A surface on which leucines and a tryptophan sit among histidines, asparagines and charged side chains asks two things of a binder: it has to cover the nonpolar groups, and it has to give the polar ones partners in exchange for the water they lose. This largely helical site, on phosphoglycerate mutase from Desulfovibrio, posed that problem for a nanobody (VHH). All structures and binding outcomes here were computational predictions, and none was measured experimentally.

Target sequence: MTHTEFGLIRHGLTPWNIEKRIQGQTNISLSDTGIAQATDWGSALAAQDWSRILCSDLNRAMQTATIINERLGSLPMSTDNRLREQHWGKWEGYKLVQLGETEQEEMERQKAAGWGFTPAGGESRLNVLHRTLNALRDCAERHPGERILVVTHLGCMKAVADHLTELRTGQPAQVKDPELTGSYHIHHIRCVQGDLSDIVLNVPL

Starting nanobody: QVQLVESGGGLVQPGRSLRLSCAASGYILSIFIMAWYRQAPGKQRELVASITSSGVTDYADSVKGRFTISRDNGKNTVYLQMNSLKPEDTAVYYCNVLDRNYWGQGTQVTVSS

Modelled complex:
């Protein structure tokens, strides 16, 4: 039985992460700290047997992937715009504190919407799930039996993890948020004939 | 064996309506996220509409307000009501079980005068 294995990681820190601003698909590049993080992750990941890298085409993800790949021996690398962060529409660029003060009622309504969460002018969380799963499945179809590092965004990782964990256990996933925990993790997913399963969350980098 | 069968496609004039159906045999659809995709010749397959088990729906911008996805769990069937059809809607339409990556064979919709 041939299966493809994915390791999903988030991009390094950006200035807007530091400022607690919503980035979405606004194309913010890594901070100096984010560049240093990606270098360290490349060294940590070099002990594992990766065959290629797939990443979001947003700058922060491409930079992270490129820096990591310098340590992995310049593996084949490709981008997929389906791995972008959720489009947050009109909320992009605002600090979370600002939205909590001026948009509280709408934020509460959107939080209650679950998969229907859709910031004005943006996209639904359900759409993020669809496009992320399809990107991974297409990659697995093109590269059967490989072990692939995926550099993407927290919204994509949480959507996939929540979906797969809810199917299996009836409960949402517990994806660790690096902005809350101070640490970064890799999440492993297996794909067999388009069926994504066997998720292992929160493996320390 | 699980089979998804799309039906309801055809040739119609612009401005008309069609209702697509997706029925399953050997598989209960009610607990899964269901979707309709479409693929025009030479184009990538695109998501048109999605519905969760709890009834949350989402639509591509190009079809919002014109298309409605629904489910009838008693008939184990998912529908796509397509109103105000445009030539740009011409494509093969596929039913998909997102959770298992199951696909039907597709049904052709052609919108032409």

Residues are numbered sequentially along each chain, not by an antibody scheme. In the starting model, the nanobody's CDR loops and framework residues Tyr37 and Leu47 met the target mainly along the helix running from Leu126 to Arg137. Each mutant was compared with the reference, meaning the best design up to that point. All mutations were in the binder.

The first mutation, I31F, put an aromatic ring in CDR1, where Ile31 had no consistent contact with the target. It was strongly disfavored by the calculation. The mutant could not be placed reliably on the target, so there were no contacts to interpret. A bulky ring may have disturbed the loop.

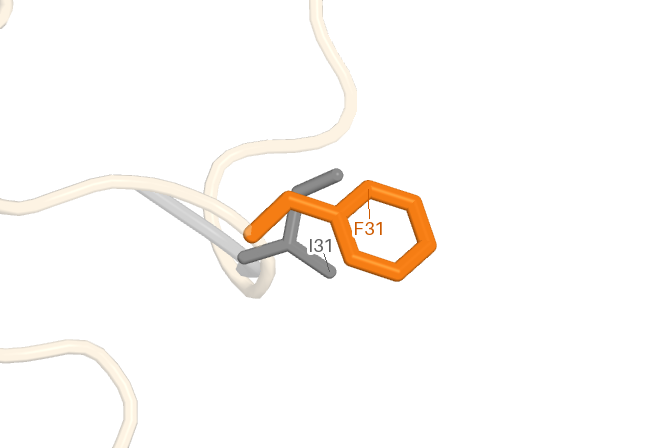
I31F overlaid on the reference pose, with the old side chain in gray and the new in orange; target residues, blue in the close-ups, are too distant to appear here. Dashes in these pictures mark polar contacts in a single prediction; the text counts only contacts that most of the models share.

In CDR3, Arg100 only grazed the target's Leu167. Replacing it with tyrosine, R100Y, was predicted to be highly deleterious. No dependable binding mode emerged, which suggested that the arginine mattered more than its light contact implied.

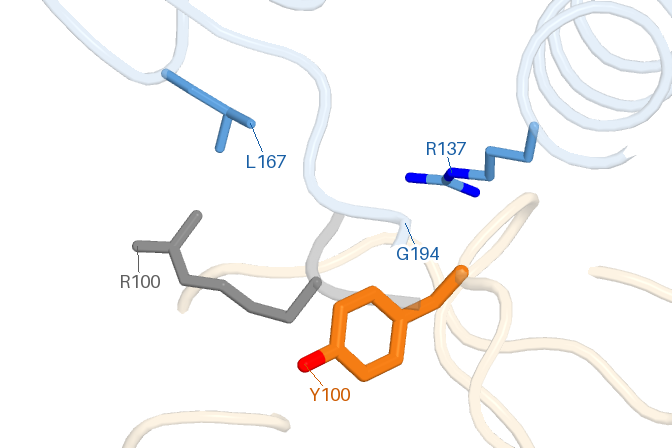
R100Y overlaid on the reference pose, with target residues Arg137, Leu167 and Gly194.

R100F tried a ring without the hydroxyl at the same position beside the target's Leu167. This mutant was a much poorer predicted binder, and its placement was also uncertain. Tyrosine's hydroxyl was therefore unlikely to have been the problem, since both rings gave up the charge and flexibility of arginine.

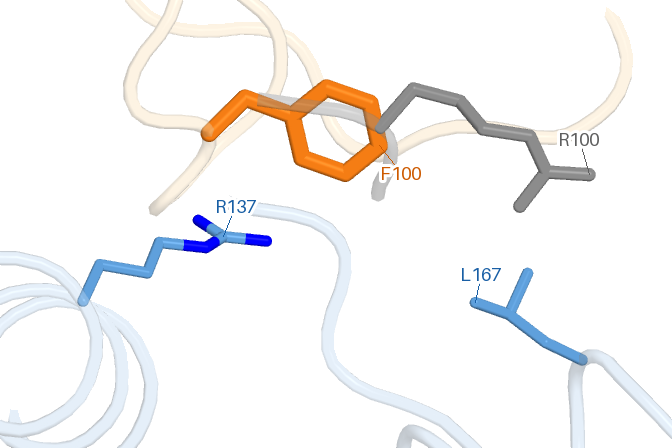
R100F overlaid on the reference pose, with target residues Arg137 and Leu167.

Leu98 of CDR3 lay against the target's Leu129, His130 and Leu133, and its backbone hydrogen-bonded to Arg137. L98M, which kept the side chain nonpolar but made it longer and unbranched, was computed to be very unfavorable. The calculation found no trustworthy pose. Leucine's branched shape may have fitted this patch of helix in a way that methionine could not.

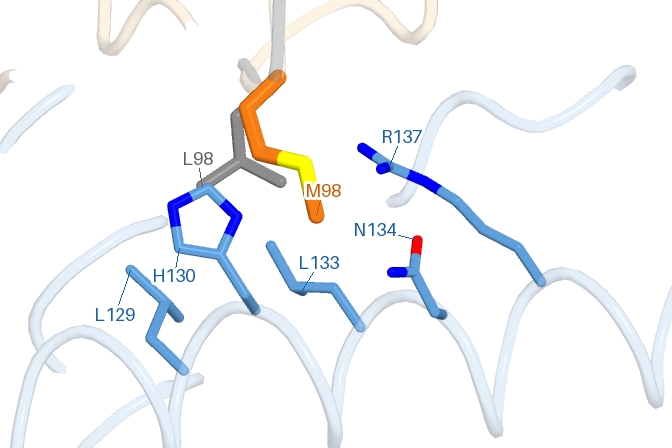
L98M with target residues Leu129, His130, Leu133, Asn134 and Arg137.

R100E reversed the charge of the CDR3 arginine that brushed the target's Leu167. The calculation disfavored it heavily and again gave no reliable complex. Tyrosine, phenylalanine and glutamate all lacked arginine's positive charge, making its loss a plausible common cause, although the contacts did not establish this.

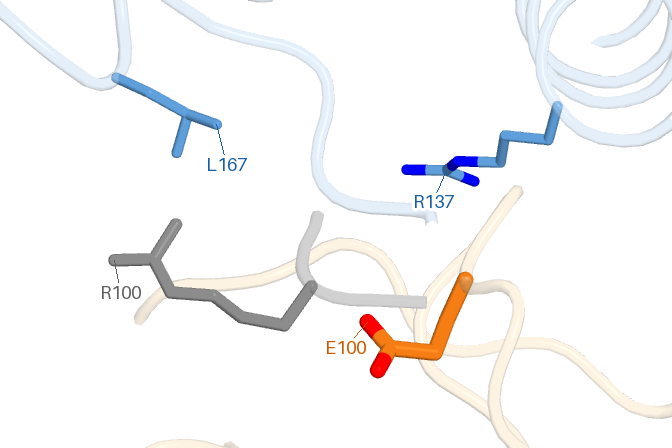
R100E overlaid on the reference pose, with target residues Arg137 and Leu167.

I31R introduced a long, positively charged side chain in place of Ile31, the CDR1 residue with no regular partner on the target. The mutation was predicted to be beneficial, and the mutant became the reference. Arg31 made only glancing contact with the target's Leu167, too little to explain the gain. Taken with I31F, the result suggested that this peripheral position suited a flexible, water-compatible side chain better than a hydrophobic one.

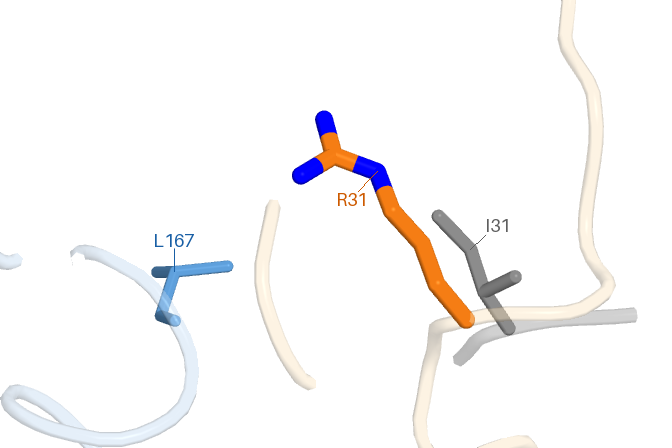
I31R with target residue Leu167.

In the new reference, Asn101 of CDR3 rested against the target's Arg137 and Gly194. N101Y enlarged it to an aromatic residue and gave a far poorer predicted binder. Tyr101 touched the same residues, so the contacts did not account for the loss. The ring may have been too large for a spot that accommodated a small amide.

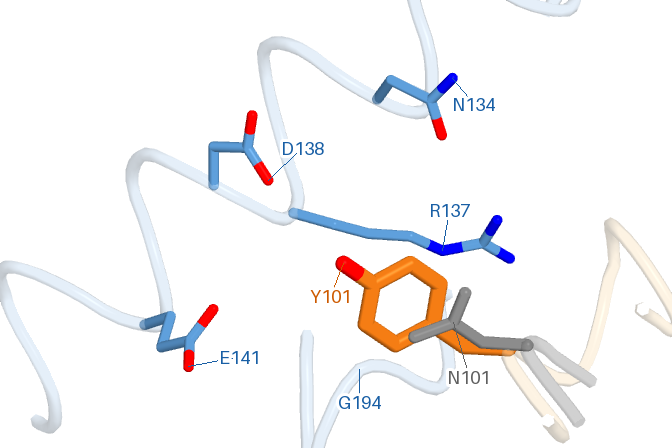
N101Y with target residues Asn134, Arg137, Asp138, Glu141 and Gly194.

Thr52 in CDR2 packed against the target's Trp115 and Leu126. T52Y, which kept a hydroxyl but carried it on a much larger side chain, was strongly disfavored by the calculation. Tyr52 still lay against Trp115 and formed hydrogen bonds to it and to the target's Glu166, while the backbone of the binder's Asp99 gained one to Arg137. However, binder positions 50, 52 and 58 all lost their packing on Leu126. The new hydrogen bonds apparently could not make up for uncovering that leucine.

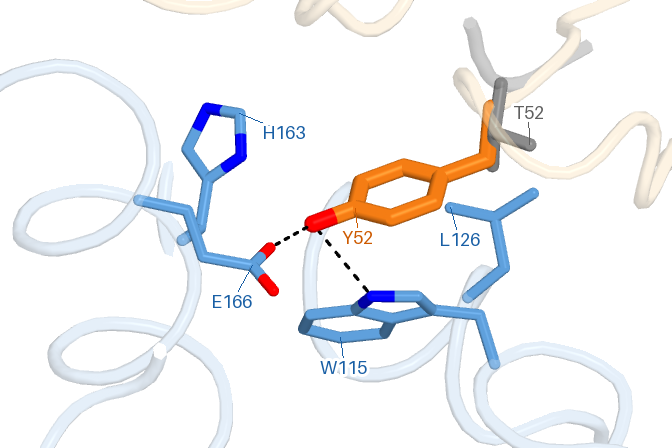
T52Y with target residues Trp115, Leu126, His163 and Glu166.

L98M was then made in the reference carrying Arg31, where Leu98 still contacted the target's Leu129, His130 and Leu133 and bonded to Arg137 through its backbone. As before, it was predicted to be severely deleterious. This time a pose was obtained, and Met98 kept all of those contacts. The penalty may have come from a less exact fit, or from the cost of ordering a more flexible side chain.

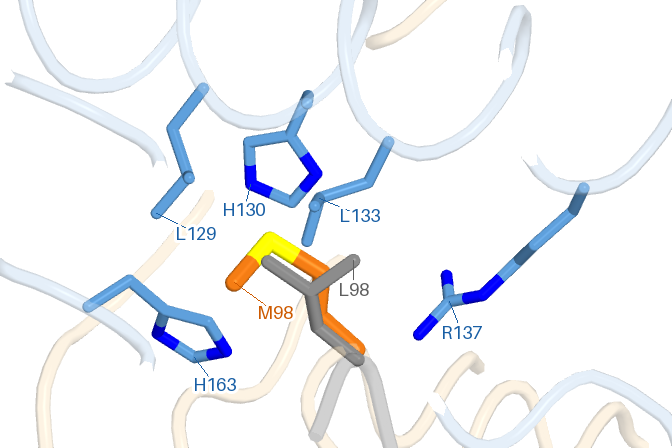
L98M with target residues Leu129, His130, Leu133, Arg137 and His163.

T52S removed just a methyl group from the CDR2 threonine that touched the target's Trp115 and Leu126. The change was computed to be highly unfavorable. Ser52 had no lasting contact with the target, and the binder's Ser50 and Asp58 again came away from Leu126, although its Arg100 picked up contact with the target's Asp195. Because a larger and a smaller residue both undid the same packing, threonine seemed to have the size needed to seat CDR2 on Leu126.

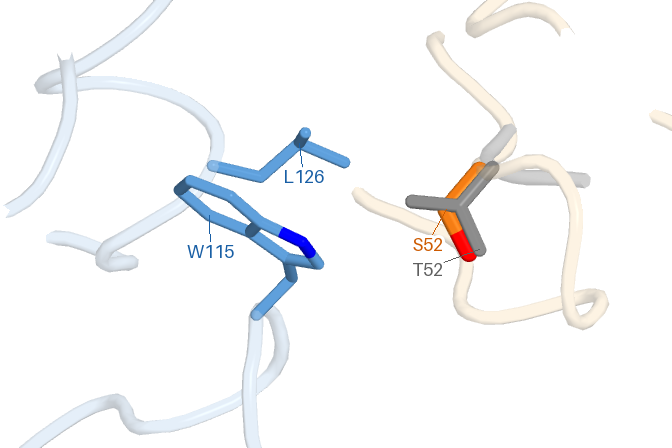
T52S with target residues Trp115 and Leu126.

Met34 in CDR1 made no persistent contact with the target. M34L exchanged it for a branched residue of similar size and was favored by the calculation, so it joined I31R in the reference. Leu34 did not engage the target either, leaving the gain unexplained by contacts. This position usually points into the core of a nanobody, and leucine may have helped to steady the adjacent loop.

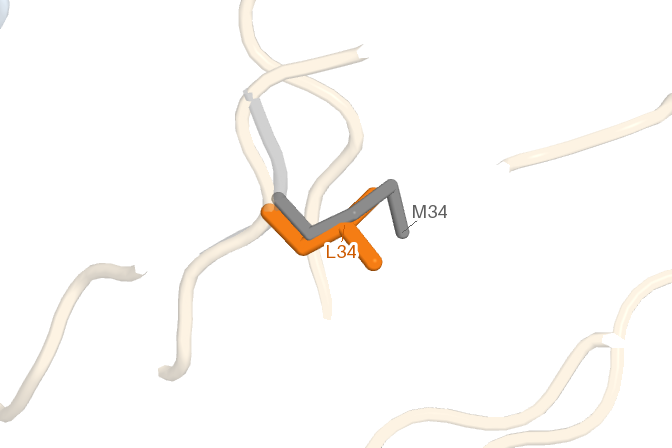
M34L, with no target residue near enough to be drawn.

Its neighbor Ile33 lay directly on the target's Leu126. With I33S, which substituted a small polar side chain, the nanobody became a much poorer predicted binder. No convincing pose was found. The likely reason was that serine offered too little nonpolar surface to cover the leucine.

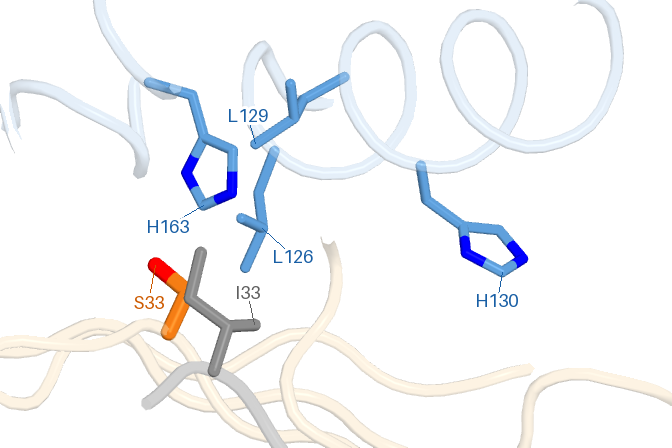
I33S with target residues Leu126, Leu129, His130 and His163.

V56H placed an imidazole in CDR2 where Val56 had packed against the target's Trp115. It was predicted to be strongly deleterious. His56 touched the target's Gly116 instead of the tryptophan. The binder's Thr52 also lost Trp115, and its Asp58 no longer packed on Ser124 or Leu126. The larger, more polar side chain appeared to have shifted this whole stretch of CDR2.

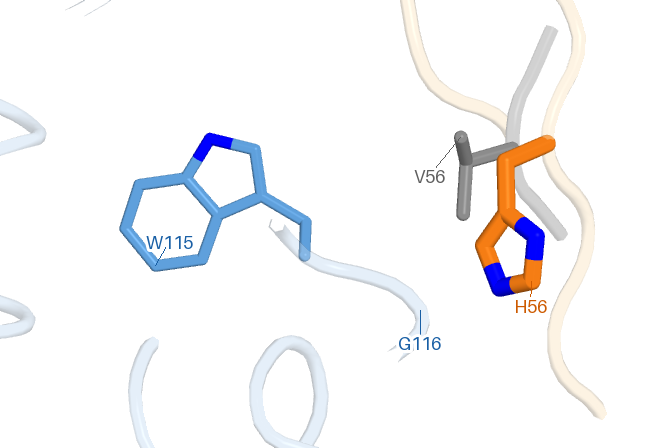
V56H with target residues Trp115 and Gly116.

Asp58 of CDR2 hydrogen-bonded to the target's Ser124 and packed against both Ser124 and Leu126. D58V replaced its carboxylate with a branched hydrocarbon. This was computed to be favorable, and the mutation was carried forward with I31R and M34L. Val58 gave up the hydrogen bond but kept the packing, and the framework residue Leu47 gained contact with the target's Asn127. A nonpolar neighbor probably suited Leu126 better than a partly buried charge, by enough to outweigh the lost bond.

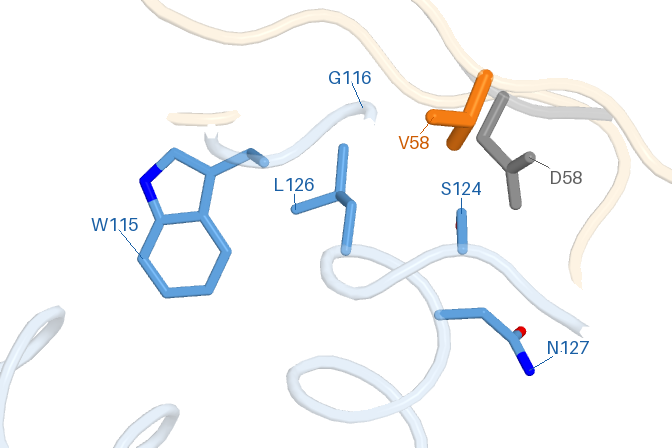
D58V with target residues Trp115, Gly116, Ser124, Leu126 and Asn127.

L98Q put an amide where Leu98 covered the target's Leu129, His130 and Leu133 and made its backbone bond to Arg137. The calculation disfavored this mutant by a wide margin. Gln98 kept the backbone bond and the packing on His130, and added hydrogen bonds to that histidine's side chain and backbone. It lost both leucines, however, and the binder's Tyr37 stopped packing on His130. Together with the methionine mutants, this suggested that the patch needed leucine's shape as well as its nonpolar character.

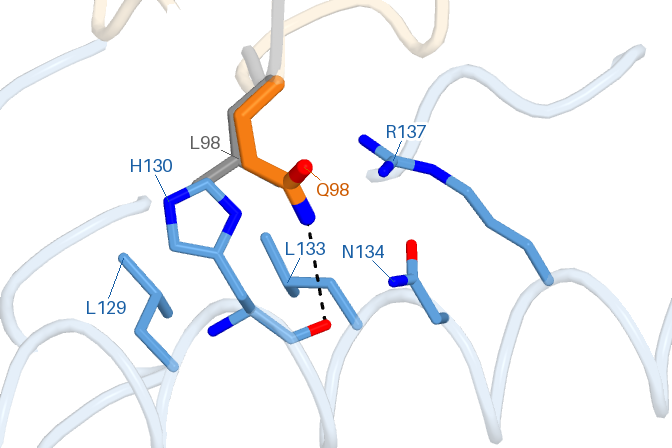
L98Q with target residues Leu129, His130, Leu133, Asn134 and Arg137.

Ser50 in CDR2 sat against the target's Leu126 and His130 and hydrogen-bonded to the histidine. Adding a methyl group through S50T was computed to be very unfavorable. Thr50 retained the same packing and hydrogen bond, so the contacts gave no explanation. There may have been too little room for a branch so near the center of the interface.

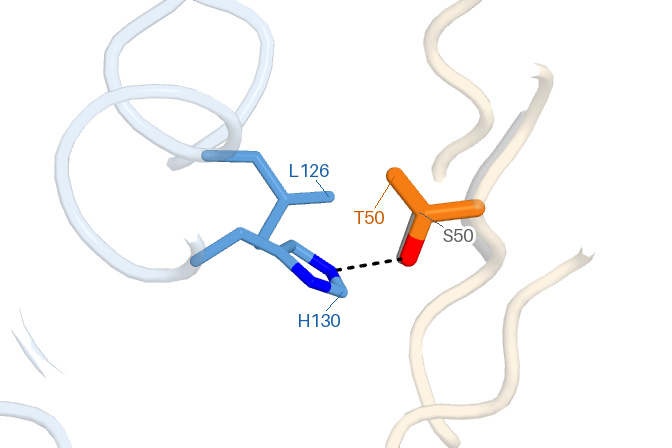
S50T with target residues Leu126 and His130.

V58P closed a ring onto the backbone at the CDR2 position where Val58 packed on the target's Ser124 and Leu126. The mutant was a far poorer predicted binder than the reference. Pro58 touched the same residues, so any explanation lay outside those contacts. Proline lacks a backbone NH and restricts the chain, and it may have strained the strand in a way that neither aspartate nor valine did.

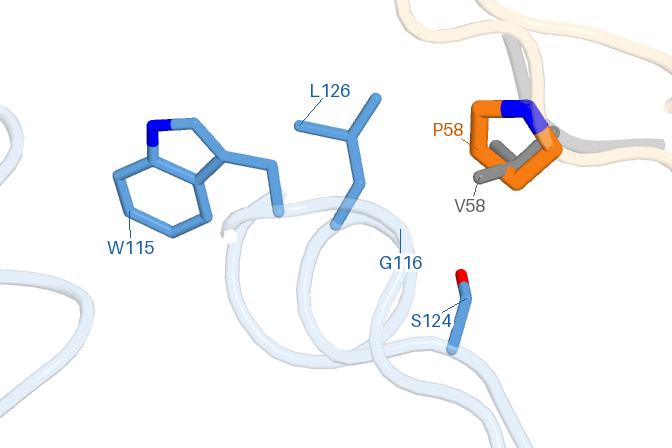
V58P with target residues Trp115, Gly116, Ser124 and Leu126.

The best design overall combined I31R, M34L and D58V, and it was a far better predicted binder than the starting nanobody.

Final sequence: QVQLVESGGGLVQPGRSLRLSCAASGYILSRFILAWYRQAPGKQRELVASITSSGVTVYADSVKGRFTISRDNGKNTVYLQMNSLKPEDTAVYYCNVLDRNYWGQGTQVTVSS

Its interface was modelled with confidence. The binder's Phe32 now lay against the target's Leu167, and Arg100 formed a salt bridge with the target's Asp195. That pairing offered a possible, if late, rationale for the poor predictions whenever Arg100 was replaced.

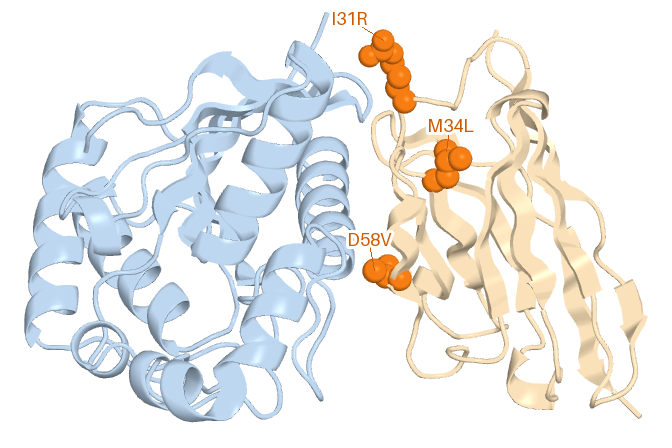
The final complex, with the target in pale blue, the binder in pale orange and the side chains that differ from the start as orange spheres.

Overall, the predictions favored close-fitting, compact side chains on the target's nonpolar patches. Leu126 and Trp115 were best covered by the binder's Ile33, Thr52, Val56 and Val58, while Leu129 and Leu133 called for leucine at position 98, with its backbone bonded to Arg137. The target's His130 was met by a small hydroxyl at Ser50 and by the framework residues Tyr37 and Leu47, which were never varied. Toward the edge, the calculations preferred arginine at 31 and 100 and the small amide of Asn101, and away from the target they preferred leucine at 34.

The predictions argued against aromatic rings at 31, 52, 56, 100 and 101, a negative charge at 100, trimming 33 or 52 to serine, branching at 50 and proline at 58. They also argued against trading leucine packing for hydrogen bonds: the mutants that did so were much poorer predicted binders, whereas giving up a hydrogen bond to put valine beside Leu126 was computed to be favorable.